Interviewer: The target is ATPase AAA from Pontibacillus, with this sequence: MKRVMVVGCPGAGKSTFSKHLGSVLNEEVYHLDQLFWLPGWVMREREEFISMQQEVMNQESWVIDGNFGATLPVRLEKADTVIWLDPPREVCLYRILKRYALNRNRTRPDMGEGCEEKLDWEFMKYVWNFNRDKRPKLKERLHKASLHKTVHIIKTTKDAERFLENVKIIKQGSTP

The starting design is a 75-residue minibinder: MRDQIRAFLANAGTPETVRQLAYLIEMGDPERAIQFLSHAFRTYRDAGAPRLSPEEAEAASDEIIDLLDRALTGD

In silico complex, binder last:
């Protein structure tokens, strides 16, 4: 595998998995969020974001992680391998809640704690419903792509670890 | 999320934040849209830009929610 895209729902662990994969492949990992977001929550212009992705994909090998549905077809065209992190939605939600709870611990109680509490509930409901609604369409698109390229679906942390170990063995001299 | 979008645009919305939210939804990264809203709620009292009128905020909210609904059902 040389041109790899990593996709998955919020909370699926894409960034952690991609970093490990990049280490195993000895490849630089490009996180689409880092290409899209400038300091201070400033969004990169559409044409520039697309151009930056194309510059990365012109390389012989790469790992790109992120969903960004508007540019997904361009990445699918160039990738030889797609890795879909698809853990149960309960796991994804738990990881998001844990991450959000850590942020709440850093906010002052008198800074609108009730408002953040409502935001937390709406956020959980949004993630639960959004992930369900988008997942079937992603599954269909990747199933179609599997007719022409390699698609891996990884549902558990143990499967992810096993996958990375297998890639490491192949890369380190267990060549055909 | 619809209620959060309406509350944000009614209380702190600007033409720029409407464009930013629409762009983010169109790009198809909903986790970042949520994080953007959370950031915007936290910092909105410091915004110096002109706010939307109540009528503009309602219209913008309808547009953003419609865009979100299409993104959830279309691909």
């Amino acid at each position: 595998m040389k041109r790899v895209m990593v996709v998955g729902c919020p909370g699926a662990g894409k960034s952690t998995f991609s970093k490990h994969l990049g280490s195993v492949l000895n490849e630089e990992v490009y996180h689409l969020d880092q290409l899209f977001w400038l300091p201070g929550w400033v969004m990169r212009e559409r044409e520039e974001f697309i151009s930056m992705q194309q510059e990365v994909m012109n390389q012989e090998s790469w790992v790109i992680d992120g969903n960004f549905g508007a540019t997904l077809p361009v990445r699918l065209e160039k990738a030889d391998t797609v890795i879909w992190l698809d853990p149960p939605r309960e796991v994804c939600l738990y990881r998001i809640l844990k991450r959000y709870a850590l942020n709440r611990n850093r906010t002052r109680p008198d800074m609108g704690e009730g408002c953040e509490e409502k935001l937390d509930w709406e956020f959980m409901k949004y993630v639960w419903n959004f992930n369900r609604d988008k997942r079937p369409k992603l599954k269909e698109r990747l199933h179609k792509a599997s007719l022409h390229k390699t698609v891996h679906i990884i549902k558990t942390t143990k499967d992810a670890e096993r996958f990375l170990e297998n890639v490491k063995i192949i890369k380190q001299g267990s060549t055909p | 999320m619809r209620d959060q979008i309406r509350a944000f645009l009614a209380n702190a919305g600007t033409p720029e934040t409407v464009r930013q939210l629409a762009y983010l939804i169109e790009m198809g990264d909903p986790e970042r849209a949520i994080q953007f809203l959370s950031h915007a709620f936290r910092t909105y009292r410091d915004a110096g830009a002109p706010r939307l009128s109540p009528e503009e905020a309602e219209a913008a909210s309808d547009e953003i929610i419609d865009l979100l609904d299409r993104a959830l059902t279309g691909d």

Designer: All the structures and binding changes here are computed predictions, not measurements.

Interviewer: Is the binder edit M27A predicted to improve binding, or is it a liability?

Designer: It's a predicted liability. M27, in helix 2, rests against the target's F49, F68 and A70, with backbone hydrogen bonds to G69 and A70. Alanine probably gives up useful hydrophobic packing, though this candidate's placement is too uncertain to tell. The starting design remains the template for further edits.

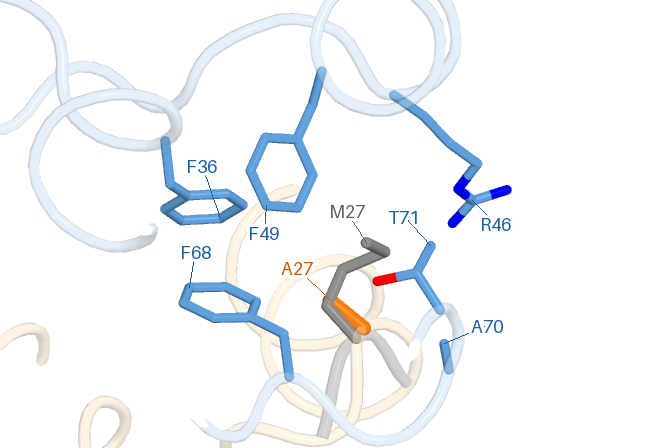
M27A is shown with the old side chain gray, the new one orange, and target residues including F49, F68 and A70 blue. Each close-up shows one of several predicted models, with close polar atoms joined by dashes; a bond that most other predictions lack is treated as absent in the text.

Interviewer: Do L24A, F36Y and H39Y together reduce the binder's predicted affinity?

Designer: No, they raise it, and this becomes the template. A24 keeps target M43 but lets go of target F36 and W37. Binder Y36 adds target W41 to its contacts with W37 and M43, while binder Y39 lies against W41 without histidine's hydrogen bond. The whole binder also shifts, and no single edit can take the credit.

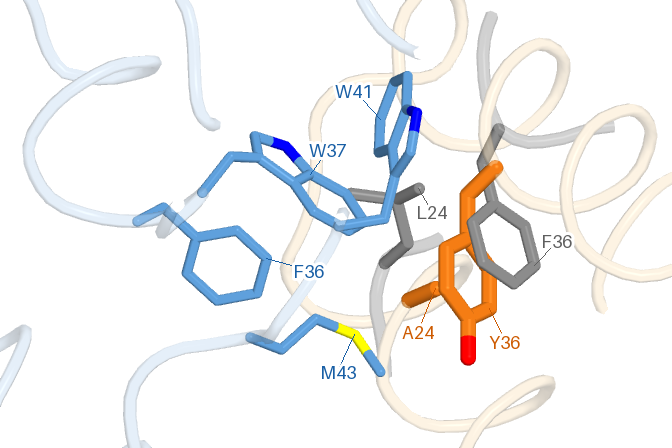
F36Y and L24A are shown with target F36, W37, W41 and M43.

Interviewer: Is Y39M deleterious to modelled binding?

Designer: No, it comes out neutral. Methionine leans on target W41 as tyrosine does, suggesting that this helix 3 position needs no ring. Elsewhere, binder M27 trades target R46 for F68, G69 and A70. The template keeps Y39.

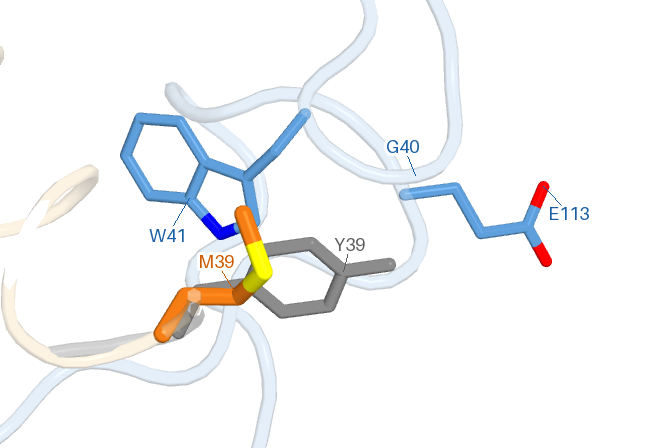
Y39M is shown with target G40, W41 and E113.

Interviewer: Does G28S help or hurt in the prediction?

Designer: It improves predicted binding and joins the template. The glycine, in the loop after helix 2, only grazes target F36 and F68, whereas serine settles against both and W37. Neighbouring binder D29 gains packing and a hydrogen bond to the backbone of F68. A small side chain seems to fill spare room among these aromatic rings.

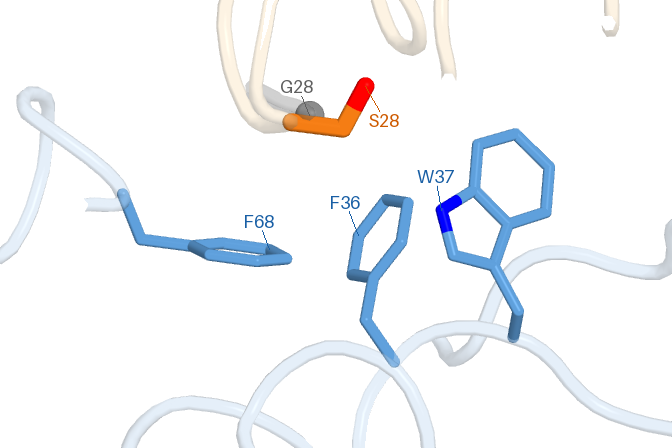
G28S is shown with target F36, W37 and F68.

Interviewer: Does L72W reduce the computed affinity?

Designer: Yes, it reduces it, so L72 stays. At this helix 4 position, both side chains touch target E122 and Y126. The larger ring may fit less comfortably, but the contacts don't explain the drop.

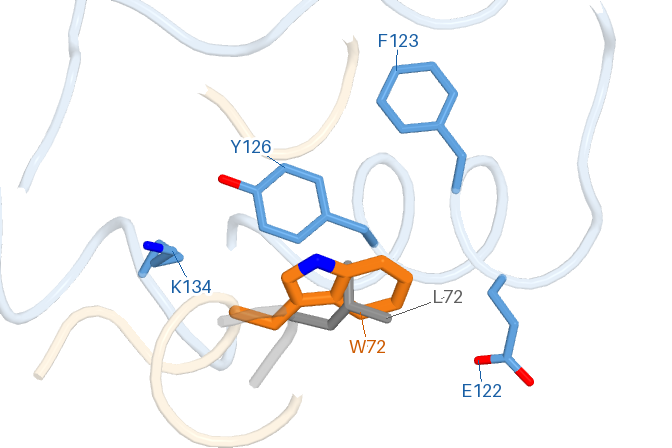
L72W is shown with target E122, F123, Y126 and K134.

Interviewer: Is Q35L expected to be deleterious to binding?

Designer: Yes, deleterious in the model. Leucine keeps the helix 3 glutamine's contact with target W41, but binder E31 loses its salt bridge to target R99, and binder L72 leaves target E122. The cost may lie in those indirect changes. Q35 stays.

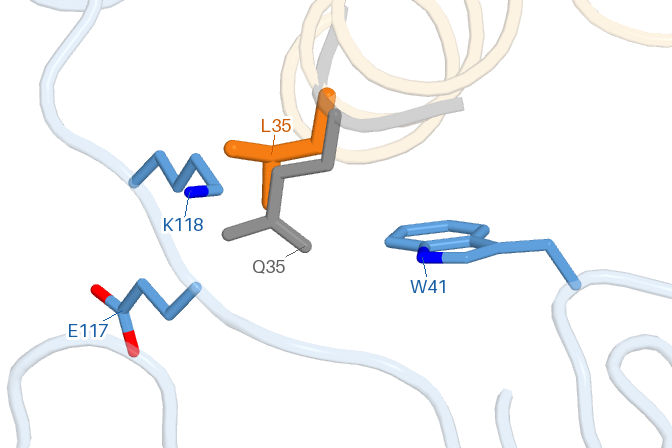
Q35L is shown with target W41, E117 and K118.

Interviewer: Does Y36Q improve predicted binding, or is it a liability?

Designer: It's a severe predicted liability. The binder's tyrosine spans target W37, W41 and M43, while glutamine reaches only the tryptophans. A broad ring probably covers this hydrophobic patch much better than a flexible, polar amide. The template keeps Y36.

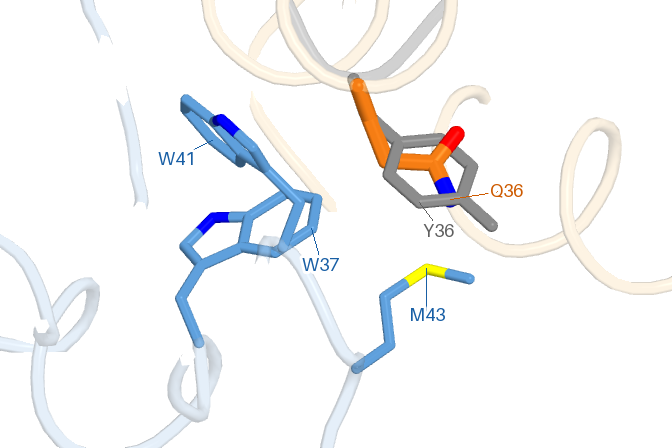
Y36Q is shown with target W37, W41 and M43.

Interviewer: Does Q35W lower the modelled affinity?

Designer: Yes, sharply, so Q35 stays. Tryptophan retains target W41, adds E117 and K118, and hydrogen-bonds to the K118 backbone. Yet binder L72 loses target E122, as it does with Q35L. Both replacements may disturb how the binder sits, though the contacts hardly account for so large a fall.

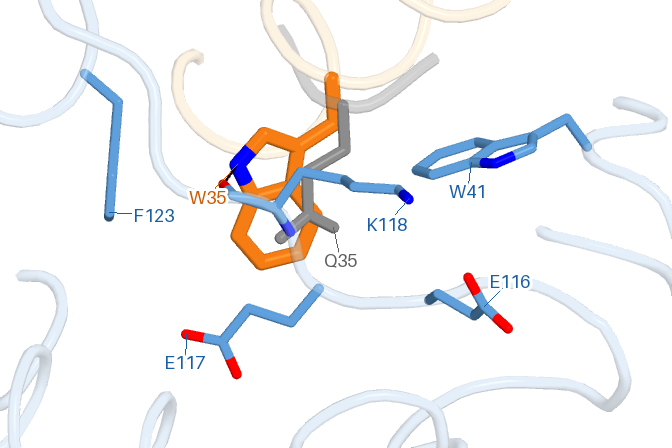
Q35W is shown with target W41, E117, K118 and F123.

Interviewer: Is Y39W deleterious in the prediction?

Designer: No, it is neutral, and the template is unchanged. Tryptophan still meets target W41 but lacks tyrosine's hydrogen bond to the backbone of target G40. As with methionine, touching W41 appears to be enough.

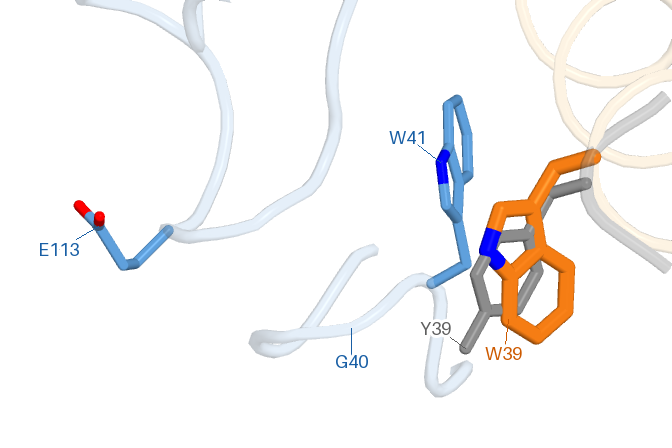
Y39W is shown with target G40, W41 and E113.

Interviewer: Is M27Y a gain or a liability for computed binding?

Designer: A liability, so M27 stays. In this template, methionine nestles against target F36, R46 and F49. Tyrosine keeps F36 and R46 but exchanges F49 for A70. A flexible hydrophobic chain may follow this surface better than a rigid ring.

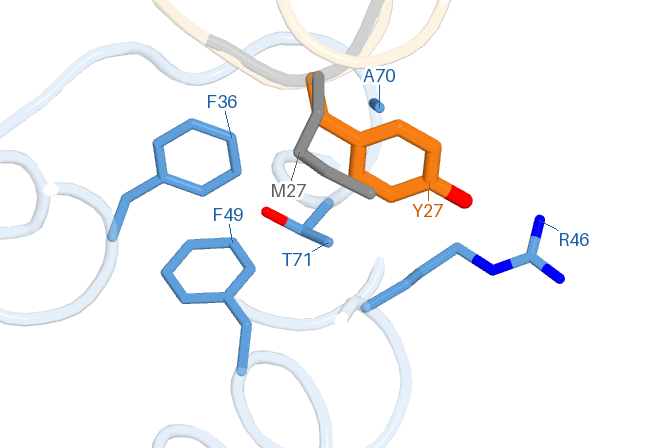
M27Y is shown with target F36, R46, F49 and A70.

Interviewer: Does D29W reduce the expected affinity?

Designer: Yes, greatly. The binder's loop aspartate sits near the like charge of target D33, but it also touches target F68 and hydrogen-bonds to its backbone. Tryptophan loses that hold and merely brushes target Y126, from which binder L72 separates. Aspartate's compact, polar fit seems to outweigh any repulsion, and it stays.

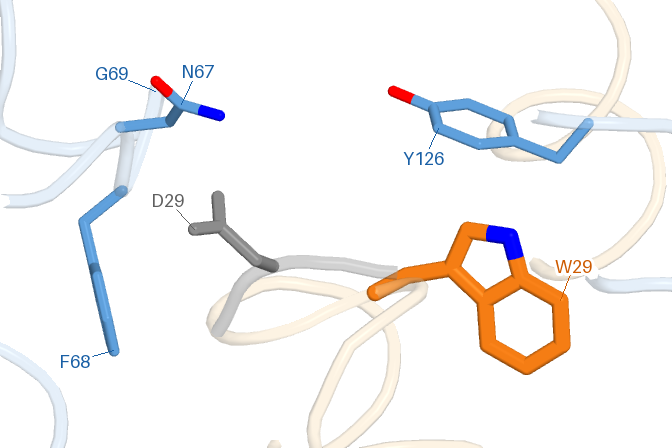
D29W is shown with target N67, F68, G69 and Y126.

Interviewer: Are Y36F, Y39H and A71L together deleterious to predicted binding?

Designer: No, they are neutral, and the template stands. Binder F36 still covers target W37, W41 and M43. Binder H39 keeps W41 but lacks the bond to target G40. Binder position 71 bonds to target K134 through its backbone, which either residue can offer. Barring compensation among the edits, the ring at 36 seems to matter more than its hydroxyl.

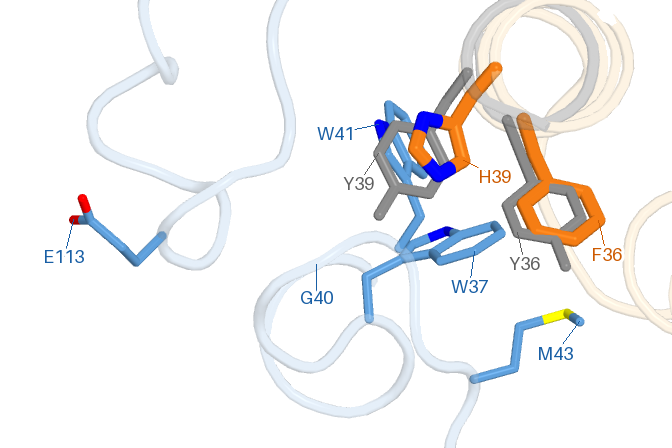
Y36F and Y39H are shown with target W37, G40, W41 and M43.

Interviewer: Does M27N improve modelled binding, or harm it?

Designer: It harms it badly, so M27 stays. Asparagine holds on to target F36 but loses R46 and F49. Taken with alanine and tyrosine, this suggests that the site favors methionine's combination of length, flexibility and hydrophobicity.

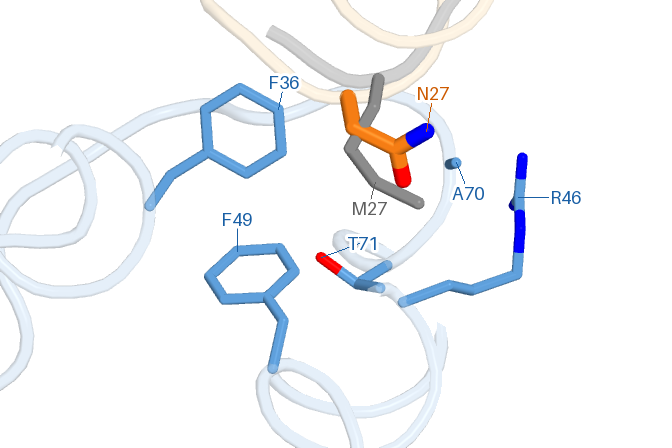
M27N is shown with target F36, R46 and F49.

Interviewer: Does D46E reduce the binder's computed affinity?

Designer: No, it raises it, and E46 enters the template. Neither acid makes a lasting target contact from this binder loop. Elsewhere, binder E31 gains target Y126 and loses its salt bridge to target R99, while binder R42 nears the like charge of target K118. These changes offer no clear explanation.

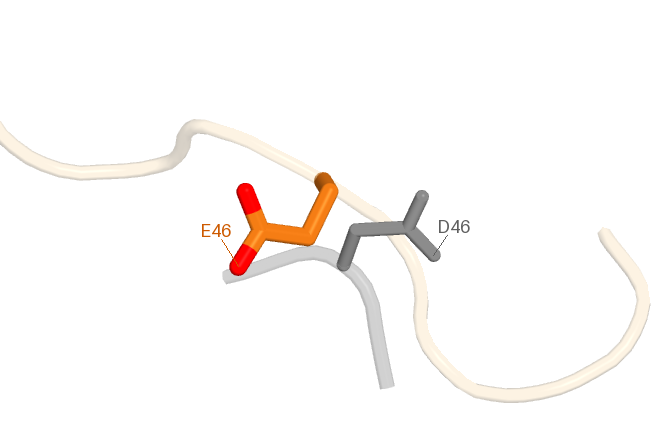
D46E is shown with no target residue near enough to draw.

Interviewer: Is combining S28A, R32Q and L72N predicted to be deleterious?

Designer: Yes, strongly, and none is kept. A28 retains target F36 but loses W37 and F68. Q32 hydrogen-bonds to target W37 but gives up arginine's salt bridges to D33 and D110 and its contact with M111. N72 only skims the target, where leucine rests on target E122 and Y126. Lost charge pairing and lost packing could both contribute, and their effects can't be separated.

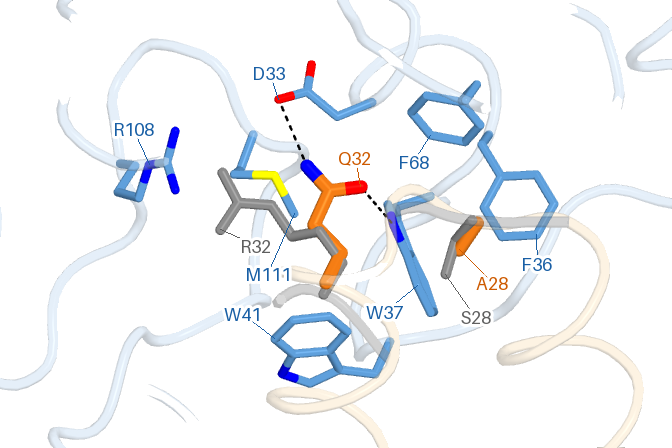
R32Q and S28A are shown with target D33, F36, W37, F68 and M111.

Interviewer: Does S38N improve predicted binding, or is it a liability?

Designer: Neither; it's neutral in the model. Serine and asparagine each hydrogen-bond from helix 3 to target D120, so either small polar group appears to serve. Binder E31 regains its salt bridge to target R99, while other contacts lapse. S38 stays.

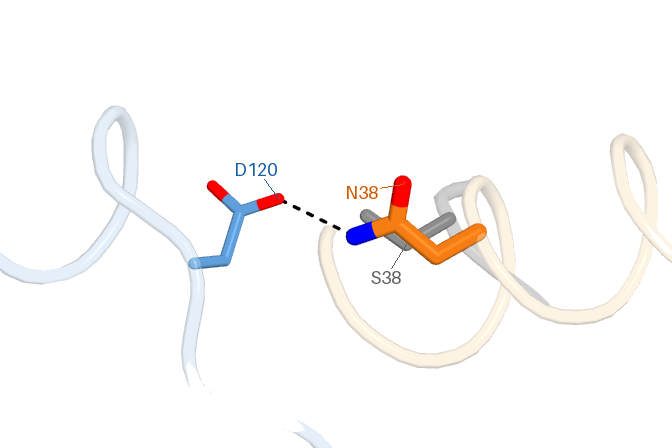
S38N is shown with target D120.

Interviewer: Does R2G reduce the modelled affinity?

Designer: No, it leaves it about as is. Arginine in helix 1 lies near the positive charge of target K125, and glycine makes no stable contact. Removing that possible repulsion brings no evident benefit, so the template keeps R2.

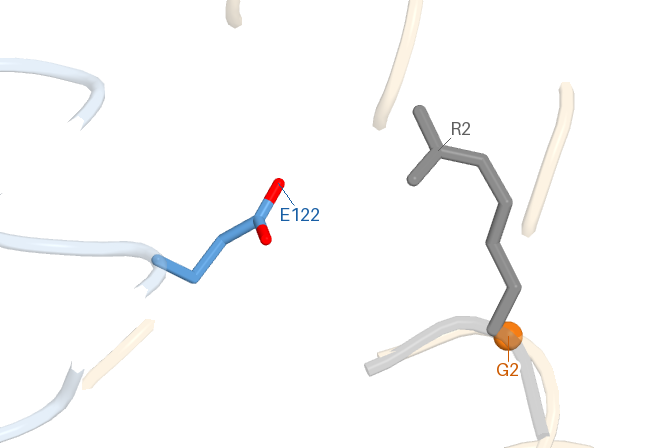
R2G is shown with target E122.

Interviewer: Are M27W, R32A and Q35F together deleterious to computed binding?

Designer: Yes, severely, and the template stands. W27 spreads onto target I50, A70 and T71 but loses F49. A32 touches only target W37, without the salt bridges to D33 and D110. F35 keeps target W41 and trades E117 for F123. Binder E26 also loses its salt bridge to target R46, and binder S38 its bond to target D120. The added aromatic bulk apparently can't make up for these losses, though no edit can be singled out.

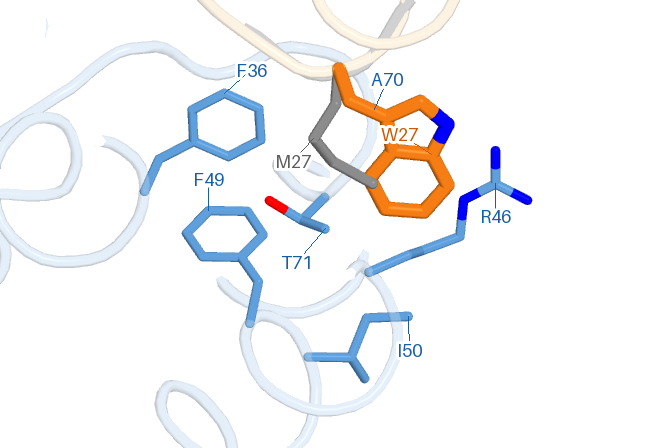
M27W is shown with target F36, R46, F49, I50, A70 and T71.

Interviewer: Which candidate is best overall?

Designer: The one carrying L24A, G28S, F36Y, H39Y and D46E. It is predicted to bind far better than the starting design, with a confidently modelled interface. Its sequence is: MRDQIRAFLANAGTPETVRQLAYAIEMSDPERAIQYLSYAFRTYREAGAPRLSPEEAEAASDEIIDLLDRALTGD

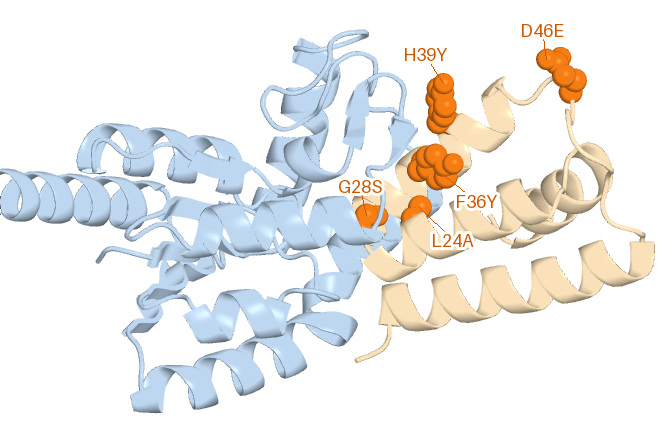
The whole final complex is shown with the target pale blue, the binder pale orange, and side chains that differ from the start as orange spheres.

Interviewer: What does this target want from a binder?

Designer: The predictions favor close-fitting cover of the target's F36, W37, W41, M43, F49 and F68. On the binder, that means flexible, hydrophobic methionine at 27, a small serine at 28, aspartate at 29 to reach the target backbone, and an aromatic ring at 36. They also favor glutamine at 35 and leucine at 72. Arginine at 32, pairing with target D33 and D110, looks valuable, though that evidence comes only from combined edits.

Binder positions 2, 38 and 39 tolerate the replacements tried, and glutamate is preferred at 46 for unclear reasons. The predictions disfavor tryptophan at 29, 35 or 72, leucine at 35, alanine or tyrosine at 27, and polar amides at 27 or 36. A larger side chain that touches more of this target is not necessarily a better fit.